Biochemist: The target is the phosphohistidine phosphatase SixA from Coriobacteriales: MVQTLVLVRHGDAERRGPEGDRSRRLTPGGLETLQKTYPRAFAPLRGVAGLELWSSPAVRALQTAEVVADALGVDRADIRQIPCLYDQDDRAFLDELEACPAQTLVAVGHVPFMRDLAARLAQASGPFPKGQVMAVSWDEGRPWPCGGRVLWTVTP

The starting design is an 87-residue minibinder: FVELLEAFNEDTLDEIVETVPPNADAISDAIIELESILAEIEIARRAADGGISGGGMTVEEYRRFLNRPIRIFRSAIERLKEKRDAV

Computed backbone of the complex, before any changes:
């Protein structure tokens, strides 16, 4: 059962992609910003056993997840593509969370979904800027799913 | 139509909400514009429910394609309304 959920909004992205919205890539500056920030942001999670890294299948999210993987020391091939992160499907995502055997999960996705999850799960209001990382925990017997506590955030 | 929706993606709509001038008239103008587009999306979604496709997609592809814009436009409009109420 997931005990720590790390919400990530993909970094700054090009306005258009060659094959529609799913193909929009990170801007060069967006990628560089994540590469400078994420090693420190994810340092607390390096070496956590059984950590899973999930991403929306959109190119901009996968590129963000690759920077996360590098910062964690996780093989990029282990990034799982989760369609409901792109579809922003609340019910499907919570079902996936409850079925996940990992204790620590990093999920890379989009707004409004990441913003709505932060508000619903941890009562954390705010705009959820591009590249923001927010760790939410249900440690100490906190009620699932809406009793999550924000452990830390990083805004690039 | 499809190209219009691709230009109004979650990132551009988020930017519109974040950068709108903090006065009631400017916020109301943004709401009106986005509600006009959302109304067209909702009409297209109802047509797709009736088996009419667009954008060179199958009917099922078109229905799924339209779900995401509906969510992001509704979210942006709600946030703009909250900002207007706070002014």
């Amino acid at each position: 059962m997931v005990q720590t959920l790390v919400l990530v909004r993909h970094g700054d992205a090009e306005r258009r992609g060659p094959e529609g919205d799913r193909s929009r890539r990170l801007t060069p500056g967006g990628l560089e910003t994540l590469q400078k920030t994420y090693p420190r942001a994810f340092a607390p999670l390096r070496g956590v056993a059984g950590l899973e890294l999930w991403s929306s299948p959109a190119v901009r999210a996968l590129q963000t997840a690759e920077v996360v993987a590098d910062a964690l020391g996780v093989d990029r091939a282990d990034i799982r593509q989760i369609p409901c992160l792109y579809d922003q499907d609340d019910r499907a995502f919570l079902d996936e969370l409850e079925a996940c055997p990992a204790q620590t999960l990093v999920a890379v996705g989009h707004v409004p979904f990441m913003r709505d999850l932060a508000a619903r799960l941890a009562q954390a209001s705010g705009p959820f800027p591009k590249g923001q990382v927010m760790a939410v925990s249900w440690d100490e017997g906190r009620p699932w799913p809406c009793g999550g506590r924000v452990l830390w955030t990083v805004t690039p | 139509f499809v190209e219009l929706l691709e230009a109004f993606n979650e990132d551009t709509l988020d930017e519109i909400v974040e950068t709108v001038p903090p006065n009631a008239d400017a916020i109301s103008d943004a709401i009106i514009e986005l509600e006009s587009i959302l109304a067209e999306i909702e009409i297209a979604r109802r047509a797709a429910d009736g088996g009419i496709s667009g954008g060179g997609m199958t009917v099922e592809e078109y229905r799924r394609f339209l779900n995401r814009p509906i969510r992001i436009f509704r979210s942006a409009i709600e946030r703009l309304k909250e900002k207007r109420d706070a002014v």

How does it sit?

Structural biologist: All the structures and binding effects here are computed, with no experiment behind them. On the binder's helix 2, E10, D11 and D14 face a basic patch made of the target's R9, R24, R60 and R115. On helix 4, R68 pairs with target D21 and R71 with target D90 and D116, while I72 and S75 rest against target P112.

Biochemist: The first mutant changes the binder's N to E at position 9 and R to L at 68. What happens?

Structural biologist: N9 only grazes the target, but R68 pairs with target D21 and hydrogen-bonds to the Y86 backbone. The mutant ranks far lower. It has no reliable pose, perhaps because leucine cannot make those polar contacts, though either mutation could be responsible.

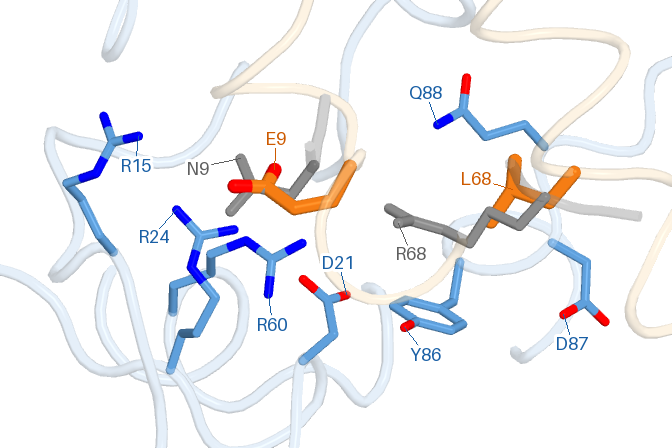
R to L at 68 and N to E at 9, with old side chains gray, new ones orange, and target residues including D21, R24 and Y86 blue. In every panel, a dashed line is a polar contact in that particular model; the text counts only contacts that most of the models share.

Biochemist: What about E to D at 10, D to E at 14, A to E at 47 and I to V at 72?

Structural biologist: E10 reaches target R24, R60, H110 and V111; D14 bridges target R9 and R115; I72 touches target P112; A47 is off the interface. This one is less likely to bind, by the model. D10 loses H110 and V111, and E14 loses R9, so length may matter even when charge is preserved.

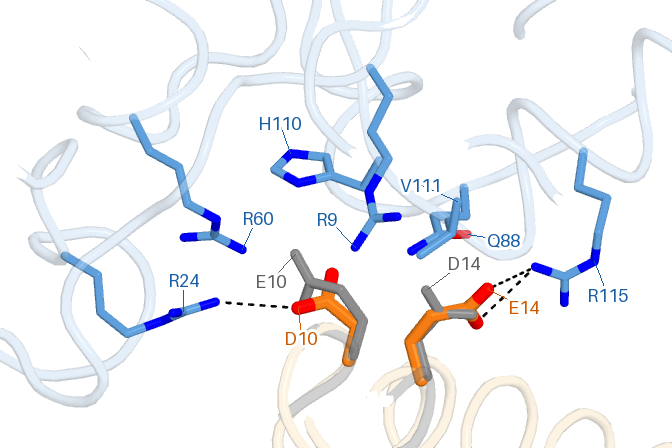
E to D at 10 and D to E at 14, near target R9, H110 and R115.

Biochemist: And D to K at 14, with I to V at 72?

Structural biologist: D14 lies between target R9 and R115, and I72 against target P112. Binding is predicted to be much weaker. No dependable pose emerges, plausibly because the arginines repel lysine.

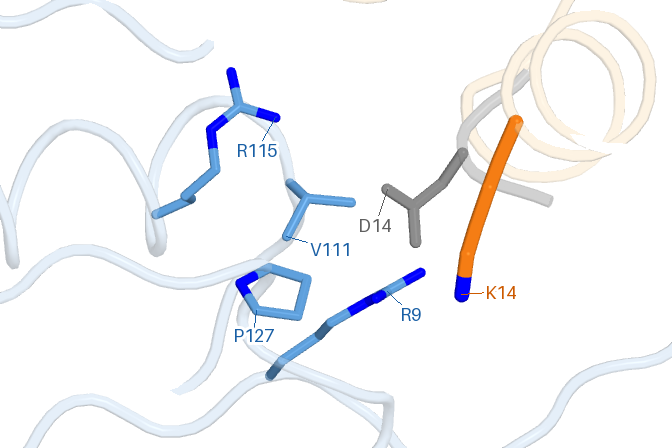
D to K at 14, beside target R9 and R115.

Biochemist: Next come A to E at 7, D to M at 14, A to E at 47 and R to H at 79.

Structural biologist: A7 brushes target R16, D14 holds its arginines, A47 makes no contact, and R79 sits against the like-charged target R115. The mutant ranks higher and becomes the current lead, with all four mutations carried forward. E7 pairs with R16, M14 packs against target V111 and P112, and H79 hydrogen-bonds to target R115 and D116. Added attraction, nonpolar packing and relief of repulsion could all contribute.

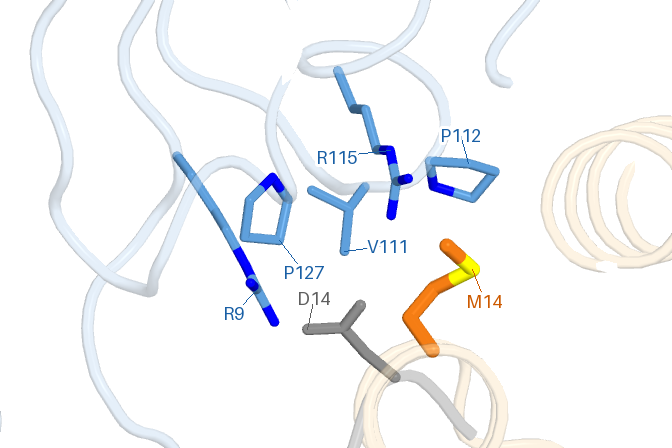
D to M at 14, with target R9, V111, P112 and R115.

Biochemist: From there, how about E to F at 33, V to P at 59, S to D at 75 and H to Q at 79?

Structural biologist: Only S75 and H79 contact the target, both hydrogen-bonding to its D116. The mutations are predicted to destabilize the complex. The pose shifts: D75 pairs with target R115, which Q79 hardly reaches, and binder D11 loses target R9. Giving up the bonds to D116 may be part of the cost.

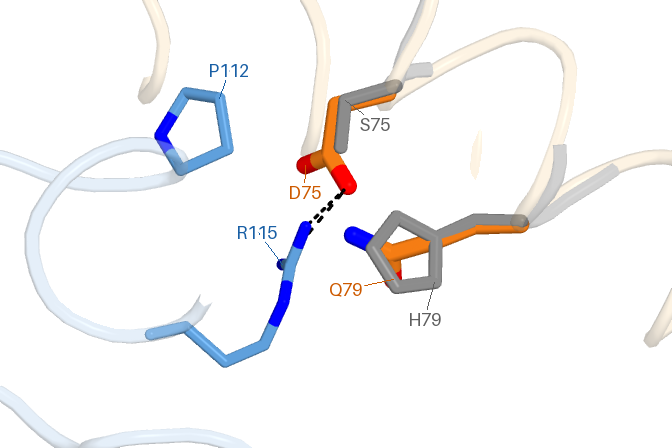
S to D at 75 and H to Q at 79 near target P112 and R115, with the old binder overlaid on the new pose.

Biochemist: Take E to N at 6, M to H at 14, I to F at 72 and H to E at 79.

Structural biologist: E6 skims target D21, M14 and I72 flank target P112, and H79 bonds to target R115 and D116. By the score, this is far inferior. In a shifted pose, F72 keeps P112 and E79 pairs with R115, but H14 has no stable partner. Lost nonpolar packing is one possible cause.

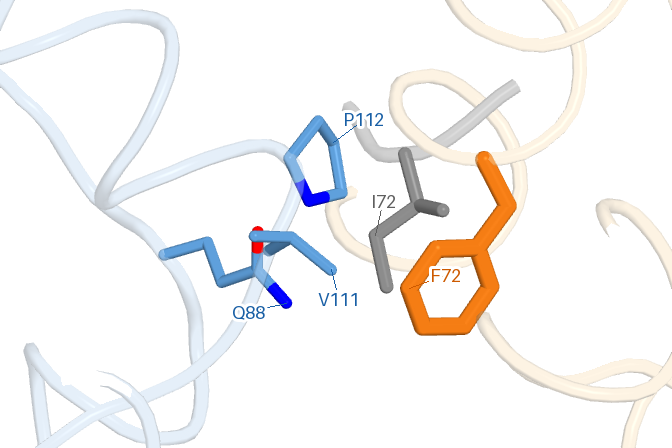
I to F at 72, beside target Q88, V111 and P112.

Biochemist: What of L to F at 4, P to D at 22, I to E at 37 and H to S at 79?

Structural biologist: Of these, just H79 meets the target, at R115 and D116. The mutant is much less likely to bind, by the model. S79 retains only the hydrogen bond to R115. That hardly explains so large a drop; the other mutations might disturb the binder's fold.

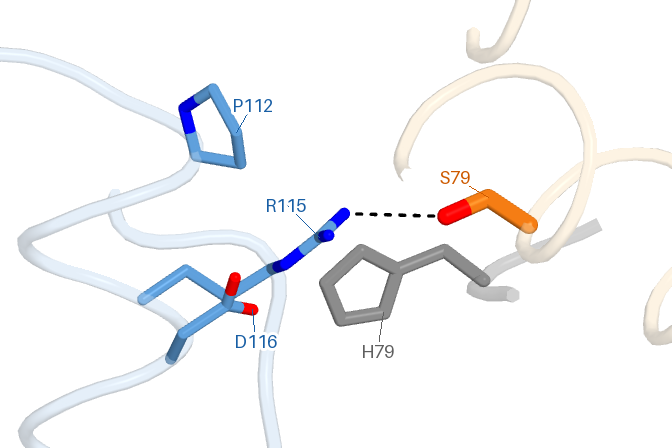
H to S at 79, with target P112, R115 and D116.

Biochemist: And N to Q at 9, E to Y at 10, D to K at 11 and S to H at 75?

Structural biologist: N9 bonds to target R15 and R24, E10 to R60 and H110, D11 to R9 and R24, and S75 to D116. This ranks far below the current lead. The model cannot place it with confidence, probably because acids facing the arginines are gone and a positive charge is added.

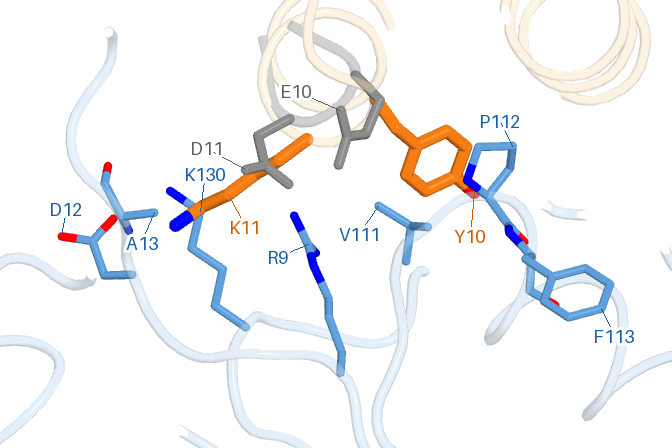
E to Y at 10 and D to K at 11, overlaid on the earlier pose near target R9, V111 and K130.

Biochemist: Suppose E goes to D at both 7 and 10, E to Y at 18, and R to K at 68.

Structural biologist: Those residues pair with target R16, R60, R115 and D21, respectively. Much weaker binding is predicted. Most of the salt bridges survive, but Y18 only packs against R115, D10 trades target H110 for Q88, and K68 loses the target Y86 backbone bond. Matching charges alone seems insufficient.

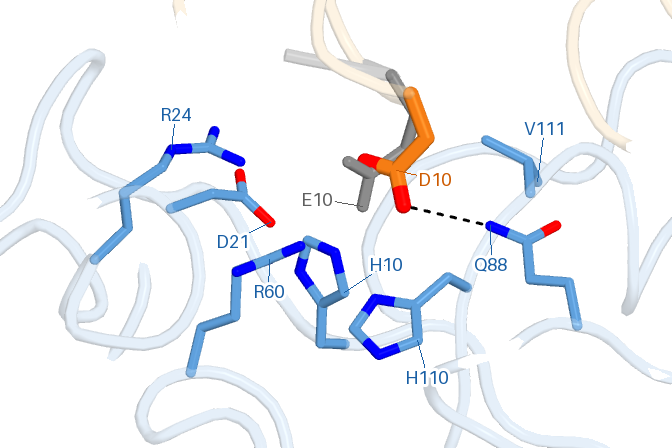
E to D at 10, among target R60, Q88 and H110.

Biochemist: How about N to V at 9 and D to H at 11?

Structural biologist: N9 hydrogen-bonds to the target's R24 and R15 backbone, and D11 bridges its R9 and R24. The pair is predicted to destabilize the complex greatly. No pose is trustworthy, which suggests that this polar network helps anchor the binder.

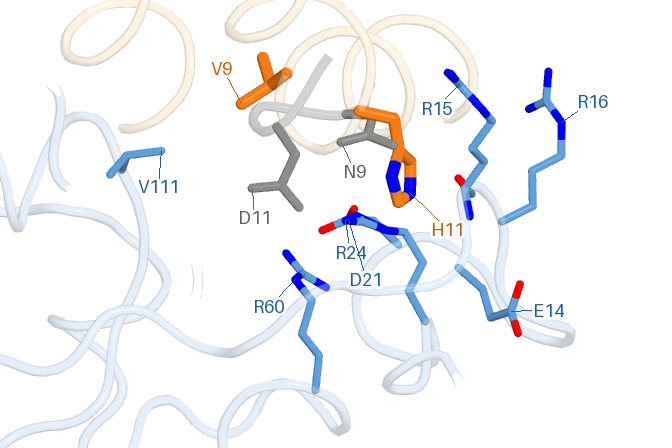
N to V at 9 and D to H at 11, overlaid on the earlier pose near target R15 and R24.

Biochemist: Consider E to D at 10, M to E at 14, E to R at 78 and H to R at 79.

Structural biologist: E10 engages target R60 and H110, M14 covers V111 and P112, and H79 bonds to R115 and D116; E78 has no partner. The mutant ranks much lower. D10 keeps H110 here, but E14 leaves P112 while pairing with R115, and R79 puts positive charge beside that arginine again. Poorer packing and repulsion may outweigh the new salt bridge.

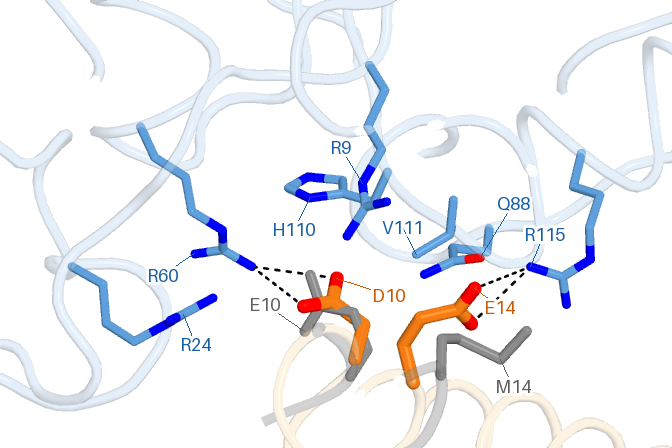
E to D at 10 and M to E at 14, with target H110, V111 and R115.

Biochemist: And E to D at 10, M to D at 14, I to R at 70 and H to R at 79?

Structural biologist: The same interface residues change, along with I70, which makes no target contact. It is far inferior by the score. D14 regains target R9 and R115 but lacks the P112 packing, D10 misses target H110, and R79 crowds R115. Restoring those salt bridges apparently cannot compensate.

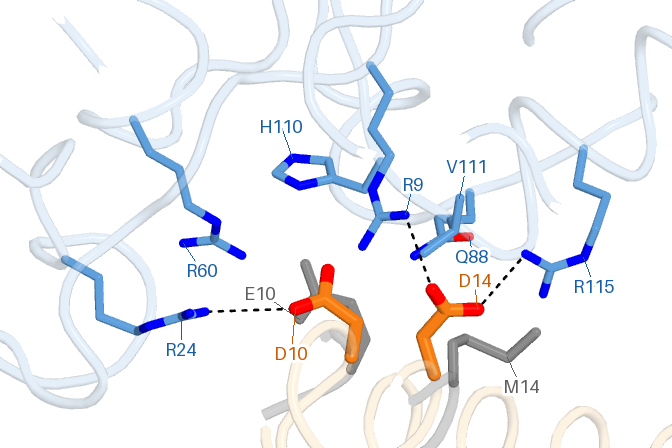
E to D at 10 and M to D at 14, near target R9, H110 and R115.

Biochemist: What about just M to E at 14 and H to Q at 79?

Structural biologist: M14 lies on target V111 and P112, and H79 holds target R115 and D116. This mutant is predicted to bind far more weakly. E14 keeps none of that packing, pairing instead with target R9, and Q79 scarcely meets R115. At least one of the replaced residues evidently matters, though their effects aren't separated.

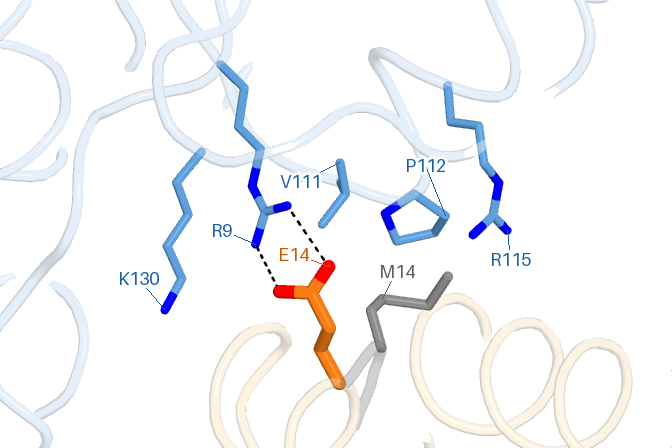
M to E at 14, beside target R9, V111 and P112.

Biochemist: Then E to K at 18 and R to H at 71?

Structural biologist: E18 pairs with target R115 and rests on P127; R71 engages target D89 and the D87 backbone. By the model, binding becomes much less likely. There is no convincing pose, possibly because both helices lose charge complementarity.

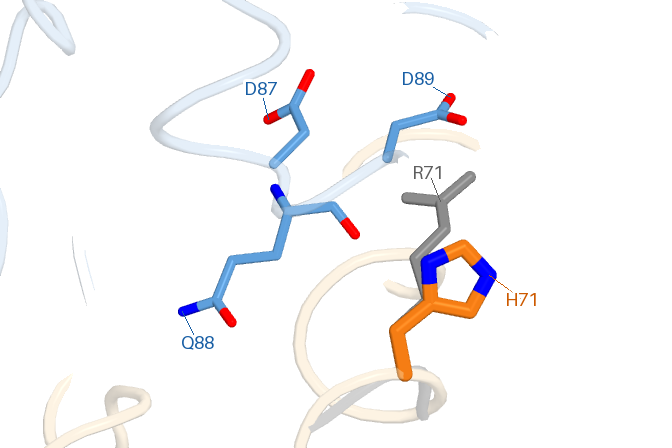
R to H at 71, overlaid on the earlier pose by target D87, Q88 and D89.

Biochemist: How do E to T at 6, N to S at 9, D to Y at 11 and R to K at 68 fare?

Structural biologist: E6 grazes target D21, R68 pairs with it, and N9 and D11 share target R24, with D11 also holding R9. The mutant ranks far lower. Its placement is uncertain; a bulky, neutral tyrosine probably suits those arginines poorly, though it isn't changed alone.

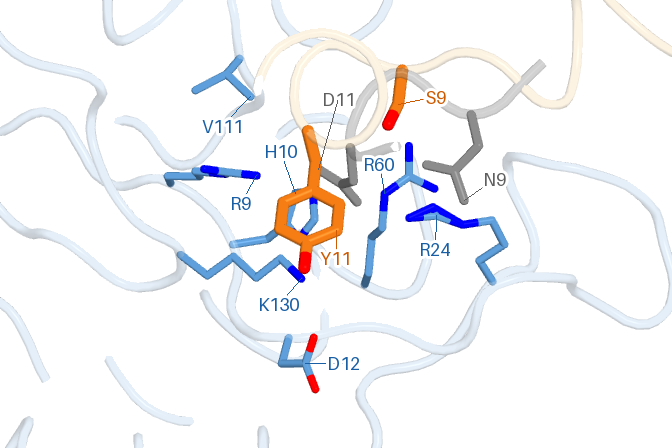
D to Y at 11 and N to S at 9, overlaid on the earlier pose near target R9 and R24.

Biochemist: And T to V at 12 with V to A at 87?

Structural biologist: T12 lightly touches target R15, and V87 has no lasting contact. The mutant is superior by the score and becomes the current lead, keeping both mutations. V12 still only brushes R15, and A87 stays clear. Elsewhere, binder E6 gains a backbone bond to target D21, E10 regains target R24, and R71 moves from target D87 and D89 to Q88. The mutated residues' own contacts don't explain the gain.

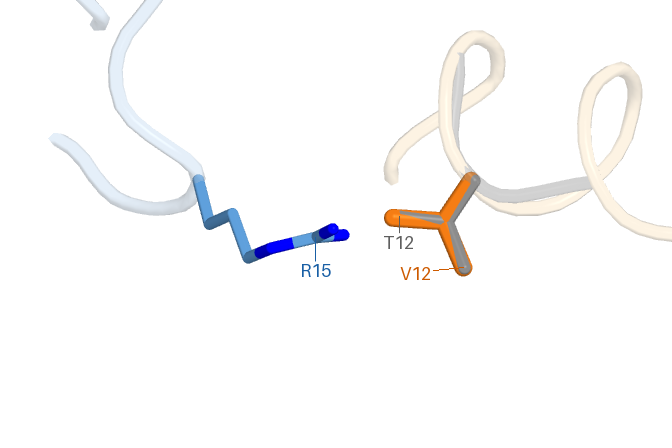
T to V at 12, beside target R15.

Biochemist: What about I to T at 32 and A to V at 76?

Structural biologist: Neither steadily touches the target. The prediction is weaker binding. V76 just reaches target P112, while binder E10 and E18 lose their salt bridges to target R24 and R115. The effect may be indirect, through the binder's own packing.

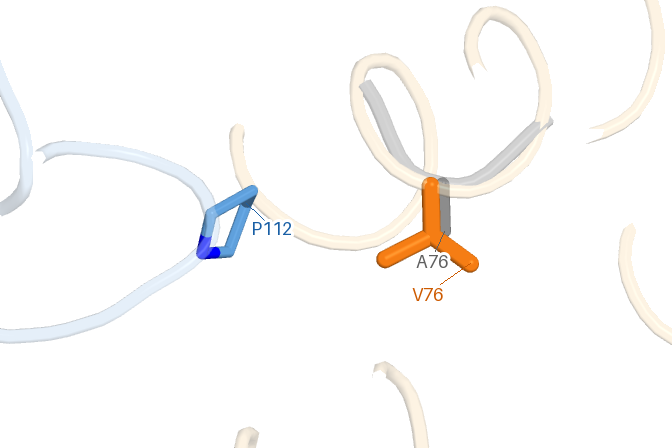
A to V at 76, near target P112.

Biochemist: Which design comes out best overall?

Structural biologist: The one with A to E at 7, T to V at 12, D to M at 14, A to E at 47, R to H at 79 and V to A at 87. It ranks far above the start, with a confidently predicted interface: FVELLEEFNEDVLMEIVETVPPNADAISDAIIELESILAEIEIARREADGGISGGGMTVEEYRRFLNRPIRIFRSAIEHLKEKRDAA

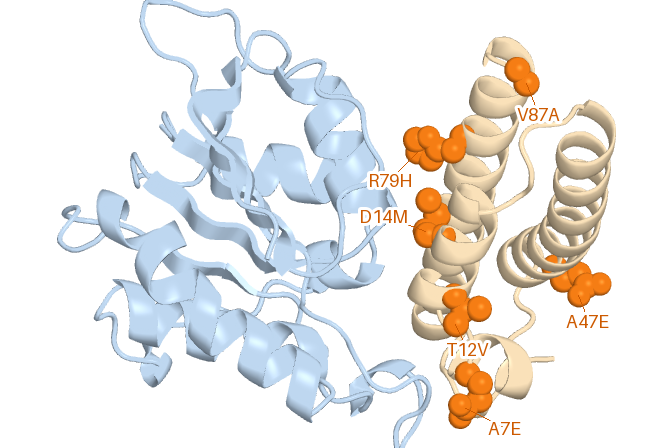
The final complex, with the target pale blue, the binder pale orange and side chains that differ from the start as orange spheres.

Biochemist: So what does this target want from a binder?

Structural biologist: The predictions favor acids at binder positions 7, 10, 11 and 18 facing the target's arginines, with glutamate's reach at 10 and a hydrogen-bonding N9 alongside. They favor nonpolar M14 and I72 around target P112, R68 and R71 against target acids and backbone, and the hydrogen-bonding S75 and H79 near target D116.

They disfavor lysine at 11, 14 or 18, a return to an acid at 14, and arginine at 79 beside target R115. Since the mutations always come in groups, each preference for a single position remains an inference.